# Side-chain replacements in a minibinder against a bacterial ACT domain-containing protein

An exposed protein surface that mixes nonpolar and charged groups poses a chemical problem: a binder must cover the former without stripping water from the latter and leaving them unpaired. The target here, a bacterial ACT domain-containing protein, presented such a surface, built largely from β-strands. The starting design was a 74-residue minibinder that met it with two helices.

Target sequence, possibly a single domain of the protein: MSVQLAVFLENHPGKLESITKALAEAGVNIRGFSMASEGEYGVLKILADDPEKAYRVLKERHYTLSRRTVEIALIDDRPGGLHELLTTLSSRQINIEDCYGITLEEGCRAAIVLDVERFPEAEAVLRENGVRLLGEGEQL

Starting binder sequence: RSMVEILKQRAIDLALQILDIIVKYGLDQFDEKAFDLYDKVPKGAVKTVKEYRELISELESLLKDVEKEAKKKQ

Co-folded model of the target and the binder:
């Protein structure tokens, strides 16, 4: 299980930049991100190298945010790597509620951030099939 | 449009309304609850008409609390 930040913001020029500026000034590295729009607003998802520091920095600046728990699956960055991961979950009827990918080392390693239903079952299925999951406090 | 689809959209609209008020008035004590309810829709934790009606009821209750606190800051 890993910690992701979720930040609610308006879809305006400069809003995203304000967040990245605040984190940069605090020395927090963004290891991955994803944004989903809901009309005039969006939810920015951030994987920080220091999620607690990132949370404090943004909270002090009065951003609307939450710490969310996710799984991060480590896969081979090669043809079929993602497909094998997805097949493992779908073969057990486990729905993926949200996901996004990060290349860690081109041609070698990638990370897939997973938000799945039934986390305890999903986690067990992934481990049973040899999928490596990022550990608590472990950095990408 | 199915009833589930209509209720899904209403749940999303309510959650975004709550989050907008939270941002506008700096009501960060509600952040976690608002995100918990908002996340249920994209996470597929809510699928049936009954479940959506229950979620909408929770959202309407939270909106009431958030609006009450927002009035204190006007």
């Amino acid at each position: 299980m890993s910690v992701q930040l979720a930040v609610f913001l308006e879809n305006h020029p400069g809003k995203l930049e304000s967040i990245t500026k605040a984190l940069a000034e605090a020395g927090v590295n963004i290891r991955g991100f994803s944004m989903a729009s809901e009309g005039e607003y969006g939810v920015l998802k951030i994987l920080a190298d220091d999620p607690e520091k990132a949370y404090r920095v943004l909270k002090e600046r009065h951003y609307t945010l939450s710490r969310r728990t996710v799984e991060i699956a480590l896969i081979d960055d090669r043809p079929g790597g993602l497909h094998e991961l997805l097949t493992t979950l779908s073969s057990r009827q486990i729905n993926i509620e949200d996901c996004y990918g990060i290349t860690l080392e081109e041609g070698c390693r990638a990370a897939i951030v997973l938000d799945v239903e039934r986390f305890p079952e999903a986690e067990a299925v992934l481990r049973e099939n040899g999928v490596r999951l990022l550990g608590e406090g472990e950095q990408l | 449009r199915s009833m589930v689809e209509i209720l899904k959209q209403r749940a999303i609209d309510l959650a975004l309304q709550i989050l907008d008020i939270i941002v506008k008035y700096g009501l960060d004590q509600f952040d976690e609850k608002a995100f918990d309810l908002y996340d249920k829709v994209p996470k597929g934790a809510v699928k049936t008409v009954k479940e959506y009606r229950e979620l909408i009821s929770e959202l309407e209750s939270l909106l009431k609390d958030v609006e009450k606190e927002a009035k204190k800051k006007q």

All structures and binding effects described here were predicted by computation, and none was measured. Each variant was made from the working design, the best binder up to that point, and compared with it. Replacements always refer to the binder.

1. The replacement p.Lys43Phe removed a helix 2 lysine that touched the target's Glu97, formed a salt bridge with its Asp115 and lay near its like-charged Arg68. The change was predicted to be neutral, and the starting design was retained. The variant could not be placed reliably on the target, so its contacts offered no explanation.

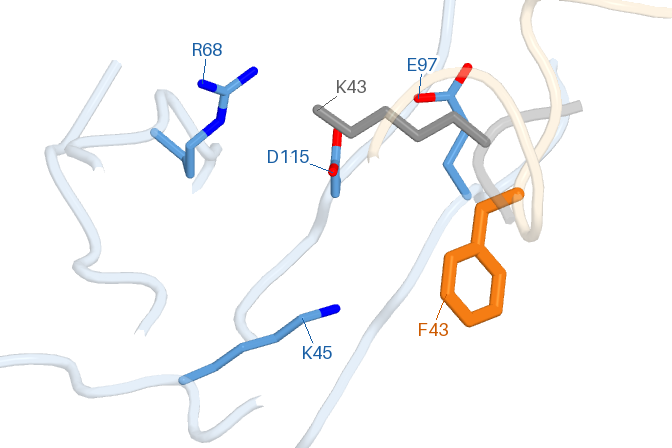
The site of p.Lys43Phe with target Lys45, Arg68, Glu97 and Asp115, showing the old side chain in gray, the new one in orange and target residues in blue. Each close-up shows one of several predicted models, with close polar atoms joined by dashes; only those that persist from model to model count as bonds in the text.

2. In p.Ile22Phe + p.Asp31Tyr, both original residues touched target Thr64, and the aspartate also made a salt bridge with target Lys59 and a hydrogen bond to the backbone of target Leu65. This variant was predicted to bind more weakly and was set aside. Its binding geometry was uncertain. Two added rings may have crowded the same patch, but neither could be blamed individually.

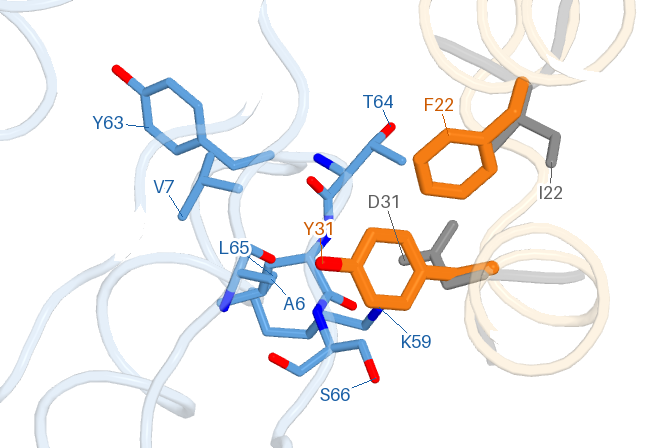
The p.Ile22Phe + p.Asp31Tyr variant laid onto the earlier design's pose, with target residues including Lys59, Thr64 and Leu65.

3. With p.Tyr38Phe, a hydroxyl was removed from a helix 2 ring that only grazed target Glu38 and Val43. The predicted effect was positive, and the variant became the working design. The phenylalanine rested against target Phe8 and made a backbone hydrogen bond to target Tyr41, while binder Ala15 and Leu16 gained contact with that tyrosine and binder Ile12 reached target Glu38. Losing a polar group that is costly to bury probably let both helices settle against this aromatic patch.

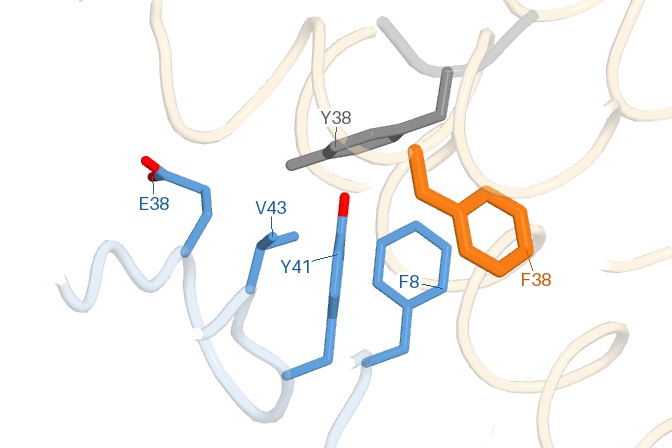
The p.Tyr38Phe replacement with target Phe8, Glu38, Tyr41 and Val43.

4. One helical turn away, p.Phe35Ile replaced a ring that lay against target Ala6, Phe8, Ser66 and Arg68. The variant was predicted to bind far more tightly and was carried forward. Isoleucine contacted target Ala6, Phe8, Thr64 and Leu65 and made a backbone hydrogen bond to target Arg68, against which binder Asp39 now also rested. A compact, branched side chain plausibly fitted the strand surface better than a ring, preserving nonpolar contact while letting helix 2 sit more snugly.

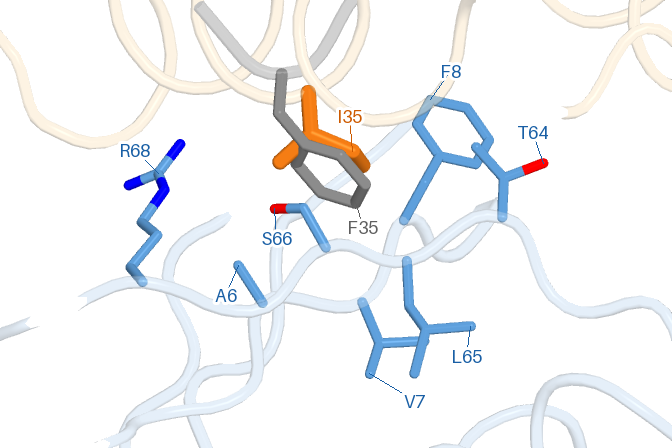
The p.Phe35Ile replacement among target residues including Ala6, Phe8, Thr64, Leu65 and Arg68.

5. The pair p.Leu19Asp + p.Pro42Ala altered a helix 1 leucine touching target Phe8 and Thr64 and a helix 2 proline touching target Ala36, Ser37 and Tyr41. It came out far behind in the prediction and was dropped. The binder adopted a different pose, with the aspartate forming a salt bridge to target Lys59 and a hydrogen bond to target Thor64, and the alanine meeting target Phe8. The new polar bonds apparently did not repay the loss of the earlier arrangement, although the two replacements could not be judged separately.

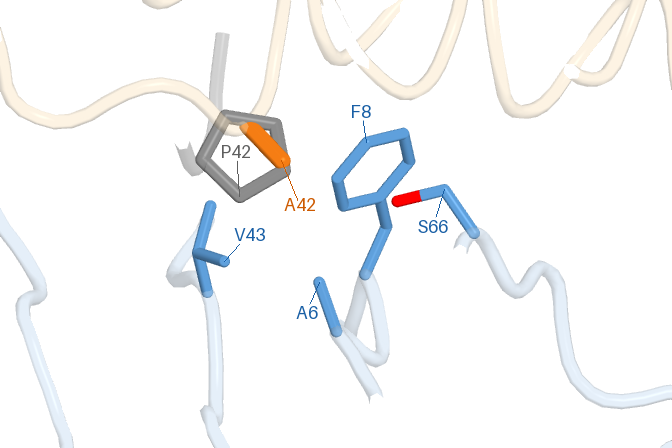
The site of p.Pro42Ala, with the old binder laid onto the new pose, beside target Ala6, Phe8, Val43 and Ser66.

6. In helix 1, p.Ala15Ile enlarged a residue in contact with target Tyr41. It was predicted to be tolerated without benefit, so alanine stayed. Isoleucine touched the same ring, but binder Leu16 lost its contact there and binder Ile12 parted from target Glu38. The extra bulk seemed to compete with neighboring side chains for the available surface.

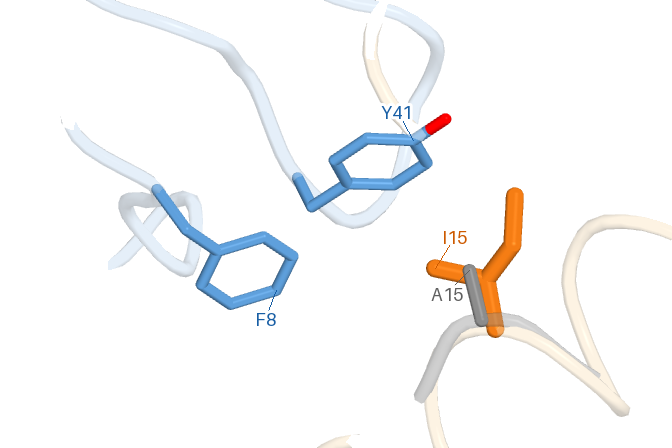
The p.Ala15Ile replacement beside target Phe8 and Tyr41.

7. The single replacement p.Pro42Ser changed the proline that lay against target Ala36, Ser37 and Tyr41. The predicted effect was strongly negative, and proline was kept. Serine touched only target Glu38, while binder Lys8 lost contact with that glutamate and binder Ile12 with target Tyr41. Although proline often disrupts helices, its rigid nonpolar ring here probably supplied a fit, or a local backbone shape, that serine could not reproduce.

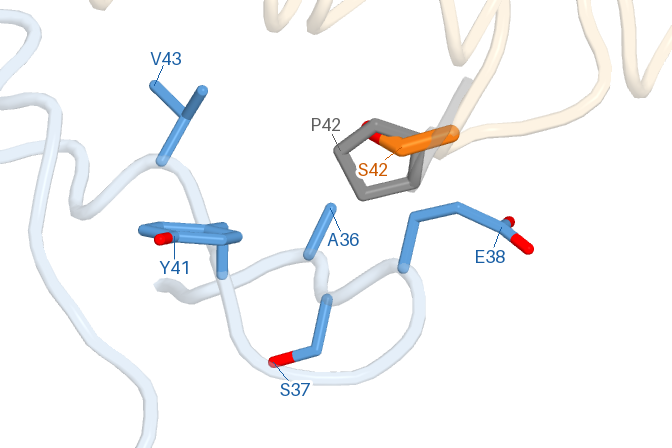
The p.Pro42Ser replacement with target Ala36, Ser37, Glu38, Tyr41 and Val43.

8. The replacement p.Phe38Trp enlarged the ring that contacted target Phe8 and Tyr41, at a position with a backbone hydrogen bond to the latter. It was predicted to be severely deleterious and was not adopted. No dependable binding geometry emerged. The indole may simply have been too large for the space beside the target's aromatic residues.

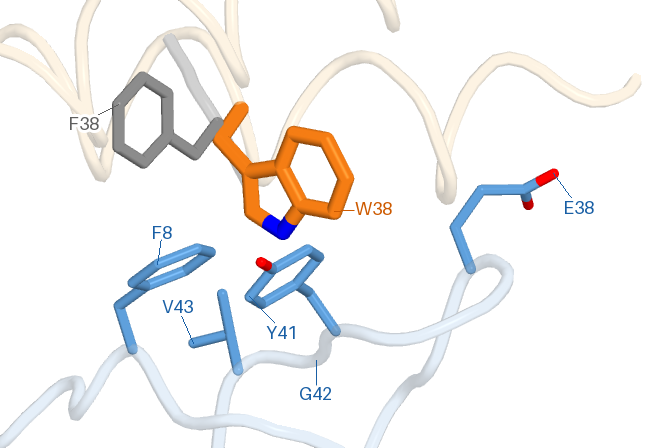
The site of p.Phe38Trp with target Phe8, Glu38, Tyr41, Gly42 and Val43.

9. At the same position, p.Phe38Glu exchanged the ring lying against target Phe8 and Tyr41 for a carboxylate. This variant was predicted to bind much more weakly, leaving the working design unchanged. Its placement was also uncertain. A reasonable inference was that a charged group would pay heavily for shedding water against this largely nonpolar patch.

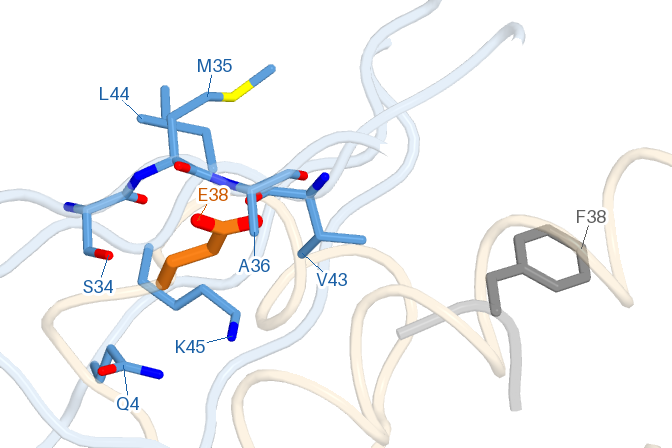
The p.Phe38Glu variant laid onto the earlier design's pose, with target residues including Ala36, Val43 and Lys45.

10. The combination p.Leu19Asn + p.Phe38Ala replaced two residues touching target Phe8, the leucine also reaching target Thr64 and the phenylalanine target Tyr41. It came out ahead in the prediction and became the working design. Asparagine stayed against target Phe8 and formed a hydrogen bond with target Thor64. Alanine preserved both aromatic contacts and the backbone hydrogen bond, and binder Leu16 gained contact with target Phe8 and Glu10. The benefit could have come from the new polar bond, the reduced bulk or both.

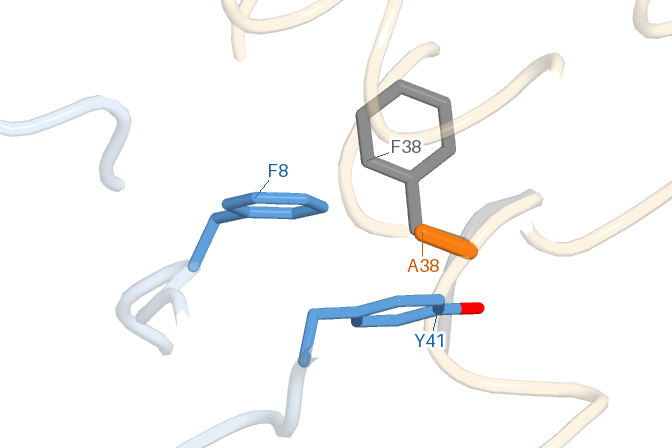
The p.Phe38Ala replacement beside target Phe8 and Tyr41.

11. With p.Ala38Ile, bulk was returned to the position facing target Phe8 and Tyr41. Predicted binding was essentially unchanged, and alanine remained. Isoleucine kept the same partners and the backbone hydrogen bond. Binder Ile35 gained contact with target Phe8, but binder Leu16 lost both aromatic neighbors, suggesting that packing had merely been redistributed.

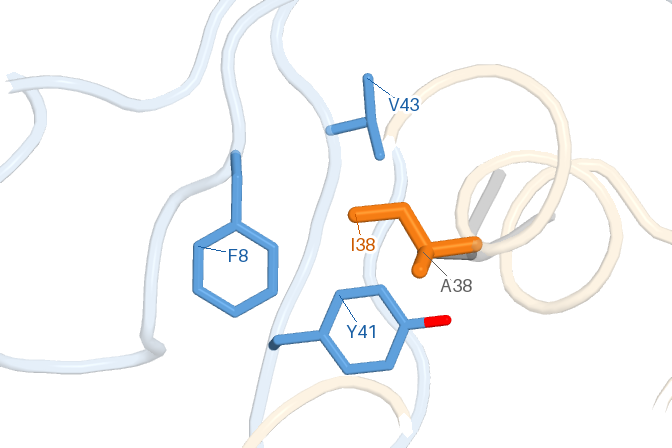
The p.Ala38Ile replacement with target Phe8, Tyr41 and Val43.

12. The replacement p.Asp31Asn neutralized a helix 2 residue that formed a salt bridge with target Lys59 and touched target Thor64. The variant came out level in the prediction and was not kept. Asparagine lost the salt bridge but stayed against the threonine and hydrogen-bonded to the backbone of target Leu65. Either that bond compensated, or the ion pair contributed little, as is common near solvent.

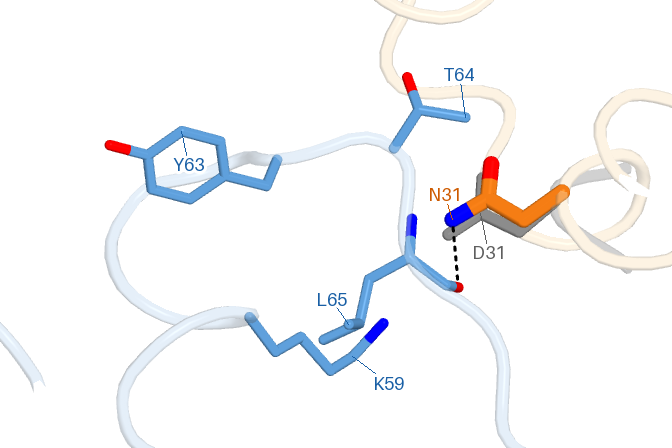
The site of p.Asp31Asn with target Lys59, Tyr63, Thr64 and Leu65.

13. In p.Ile35Tyr, a phenol replaced the isoleucine that contacted target Ala6, Thr64, Leu65 and Ser66 and made a backbone hydrogen bond to target Arg68. The change was predicted to be highly damaging, so isoleucine was retained. Tyrosine touched target Ala6, Val43, Ser66 and Arg68, but gave up the backbone bond and the contacts with target Thr64 and Leu65. Together with the earlier phenylalanine, this suggested that an aromatic ring here kept helix 2 from seating well.

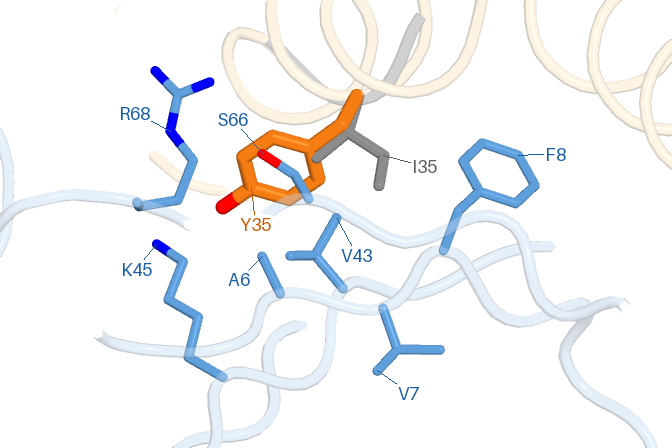
The p.Ile35Tyr replacement among target residues including Ala6, Val43, Ser66 and Arg68.

14. The replacement p.Asp39Glu lengthened a helix 2 acid that touched target Val43 and formed salt bridges with target Lys45 and Arg68. It was predicted to be neutral, and aspartate stayed. Glutamate preserved these interactions while approaching the like-charged target Asp98. The flexible basic partners could presumably accommodate an extra methylene group.

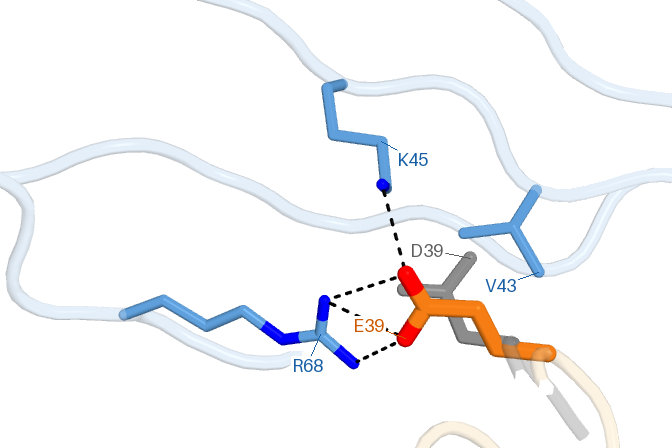
The p.Asp39Glu replacement with target Val43, Lys45 and Arg68.

15. The variant p.Asp20Trp + p.Pro42Trp replaced a helix 1 aspartate near the like-charged target Glu10 and the proline lying against target Ala36, Ser37, Glu38 and Tyr41. It was predicted to bind far more weakly and was discarded. Binder Trp20 found no consistent partner, whereas binder Trp42 kept the proline's neighbors and added a hydrogen bond to the backbone of target Ala36. However, binder Lys8 and Ile12 no longer rested against target Glu38, nor binder Leu16 against target Glu10. The added bulk may have displaced helix 1, though neither tryptophan was tried alone.

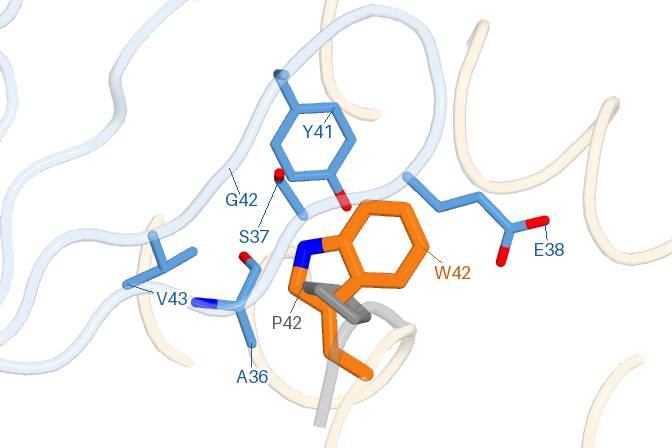
The site of p.Pro42Trp with target residues including Ala36, Ser37, Glu38 and Tyr41.

16. With p.Ile12Lys, a positive charge entered a helix 1 position touching target Glu38 and Tyr41. The predicted effect was negligible, and the working design stood. Lysine maintained both contacts and added a salt bridge to target Glu40. The cost of desolvating and ordering a flexible side chain may have canceled that attraction.

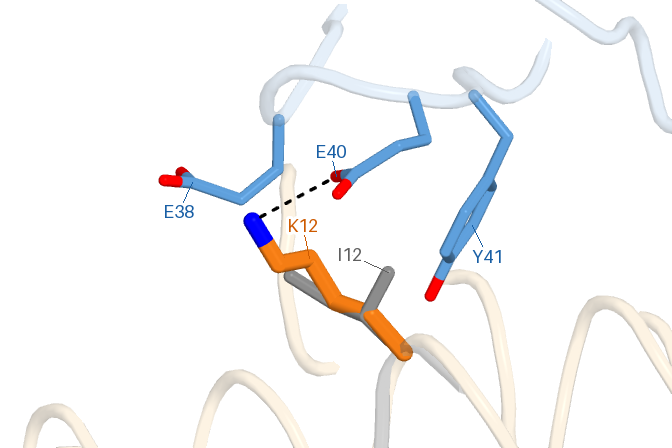
The p.Ile12Lys replacement beside target Glu38, Glu40 and Tyr41.

17. In helix 2, p.Asp28Glu + p.Glu32Ala changed an aspartate that formed a salt bridge with target Lys59 and a glutamate that touched target Ser66. The pair was predicted to be tolerated, with no gain, and was not carried forward. Binder Glu28 still touched the lysine but lacked the salt bridge, and binder Ala32 scarcely reached the serine. Both original interactions were probably minor, unless opposing effects had offset each other.

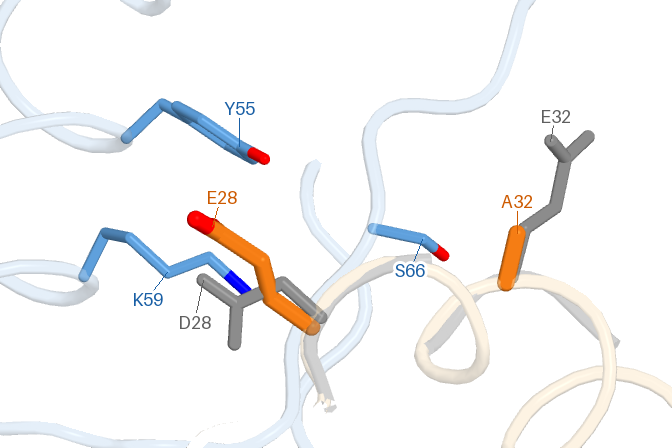
The p.Asp28Glu + p.Glu32Ala replacements with target Tyr55, Lys59 and Ser66.

18. The replacement p.Asn19Tyr exchanged the amide that touched target Phe8 and hydrogen-bonded to target Thor64 for an aromatic side chain. It came out neither ahead nor behind in the prediction, and asparagine was kept. Tyrosine contacted target Phe8, Glu10 and Thor64 without the hydrogen bond, while binder Leu16 lost contact with that glutamate. Broader packing seemed to substitute for the polar interaction.

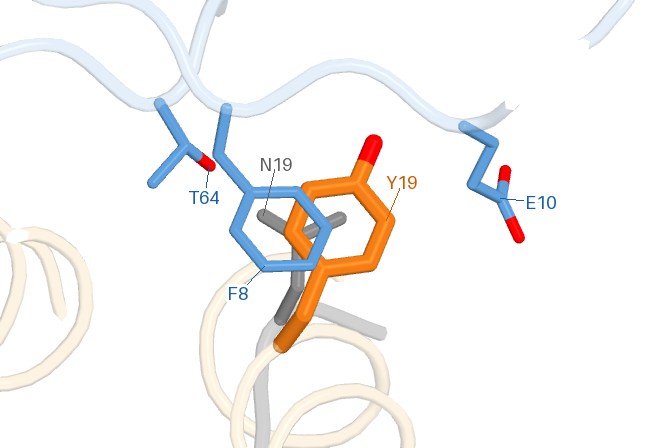
The p.Asn19Tyr replacement with target Phe8, Glu10 and Thr64.

The best design overall was variant 10, which differed from the start by p.Leu19Asn + p.Phe35Ile + p.Tyr38Ala. It was predicted to bind far more tightly than the starting design, and its interface was modeled with confidence.

Final binder sequence: RSMVEILKQRAIDLALQINDIIVKYGLDQFDEKAIDLADKVPKGAVKTVKEYRELISELESLLKDVEKEAKKKQ

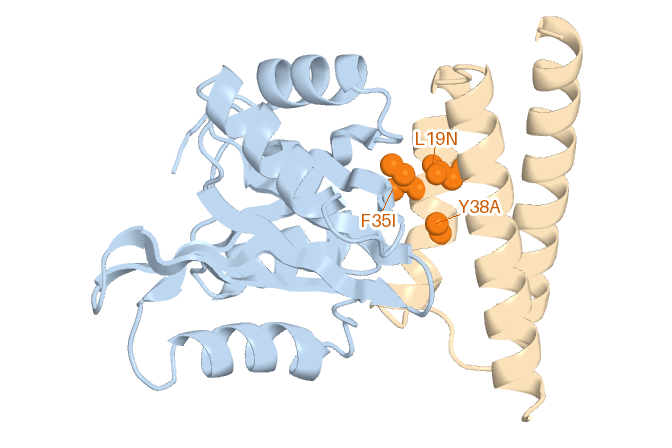
The whole final complex, with the target in pale blue, the binder in pale orange and side chains that differ from the start as orange spheres.

Against this target, the predictions favored compact nonpolar side chains along binder helix 2. Position 35 did best with isoleucine, facing target Ala6, Thr64 and Leu65. Position 38, beside target Phe8 and Tyr41, accepted alanine, isoleucine or phenylalanine, each preserving a backbone hydrogen bond. Position 42 favored proline against target Ala36, Ser37 and Tyr41, although only serine tested this in isolation.

Around that core, binder Ile12, Ala15 and Leu16 covered target Tyr41, and asparagine or tyrosine at binder position 19 spanned target Phe8 and Thor64. Either acidic residue at binder position 39 paired with target Lys45 and Arg68, though the need for that charge was untested. Adding or removing a salt bridge at binder positions 12, 28 and 31 made little predicted difference. The predictions favored avoiding aromatic rings at binder position 35, tryptophan, glutamate and tyrosine at position 38, and loss of the proline at position 42.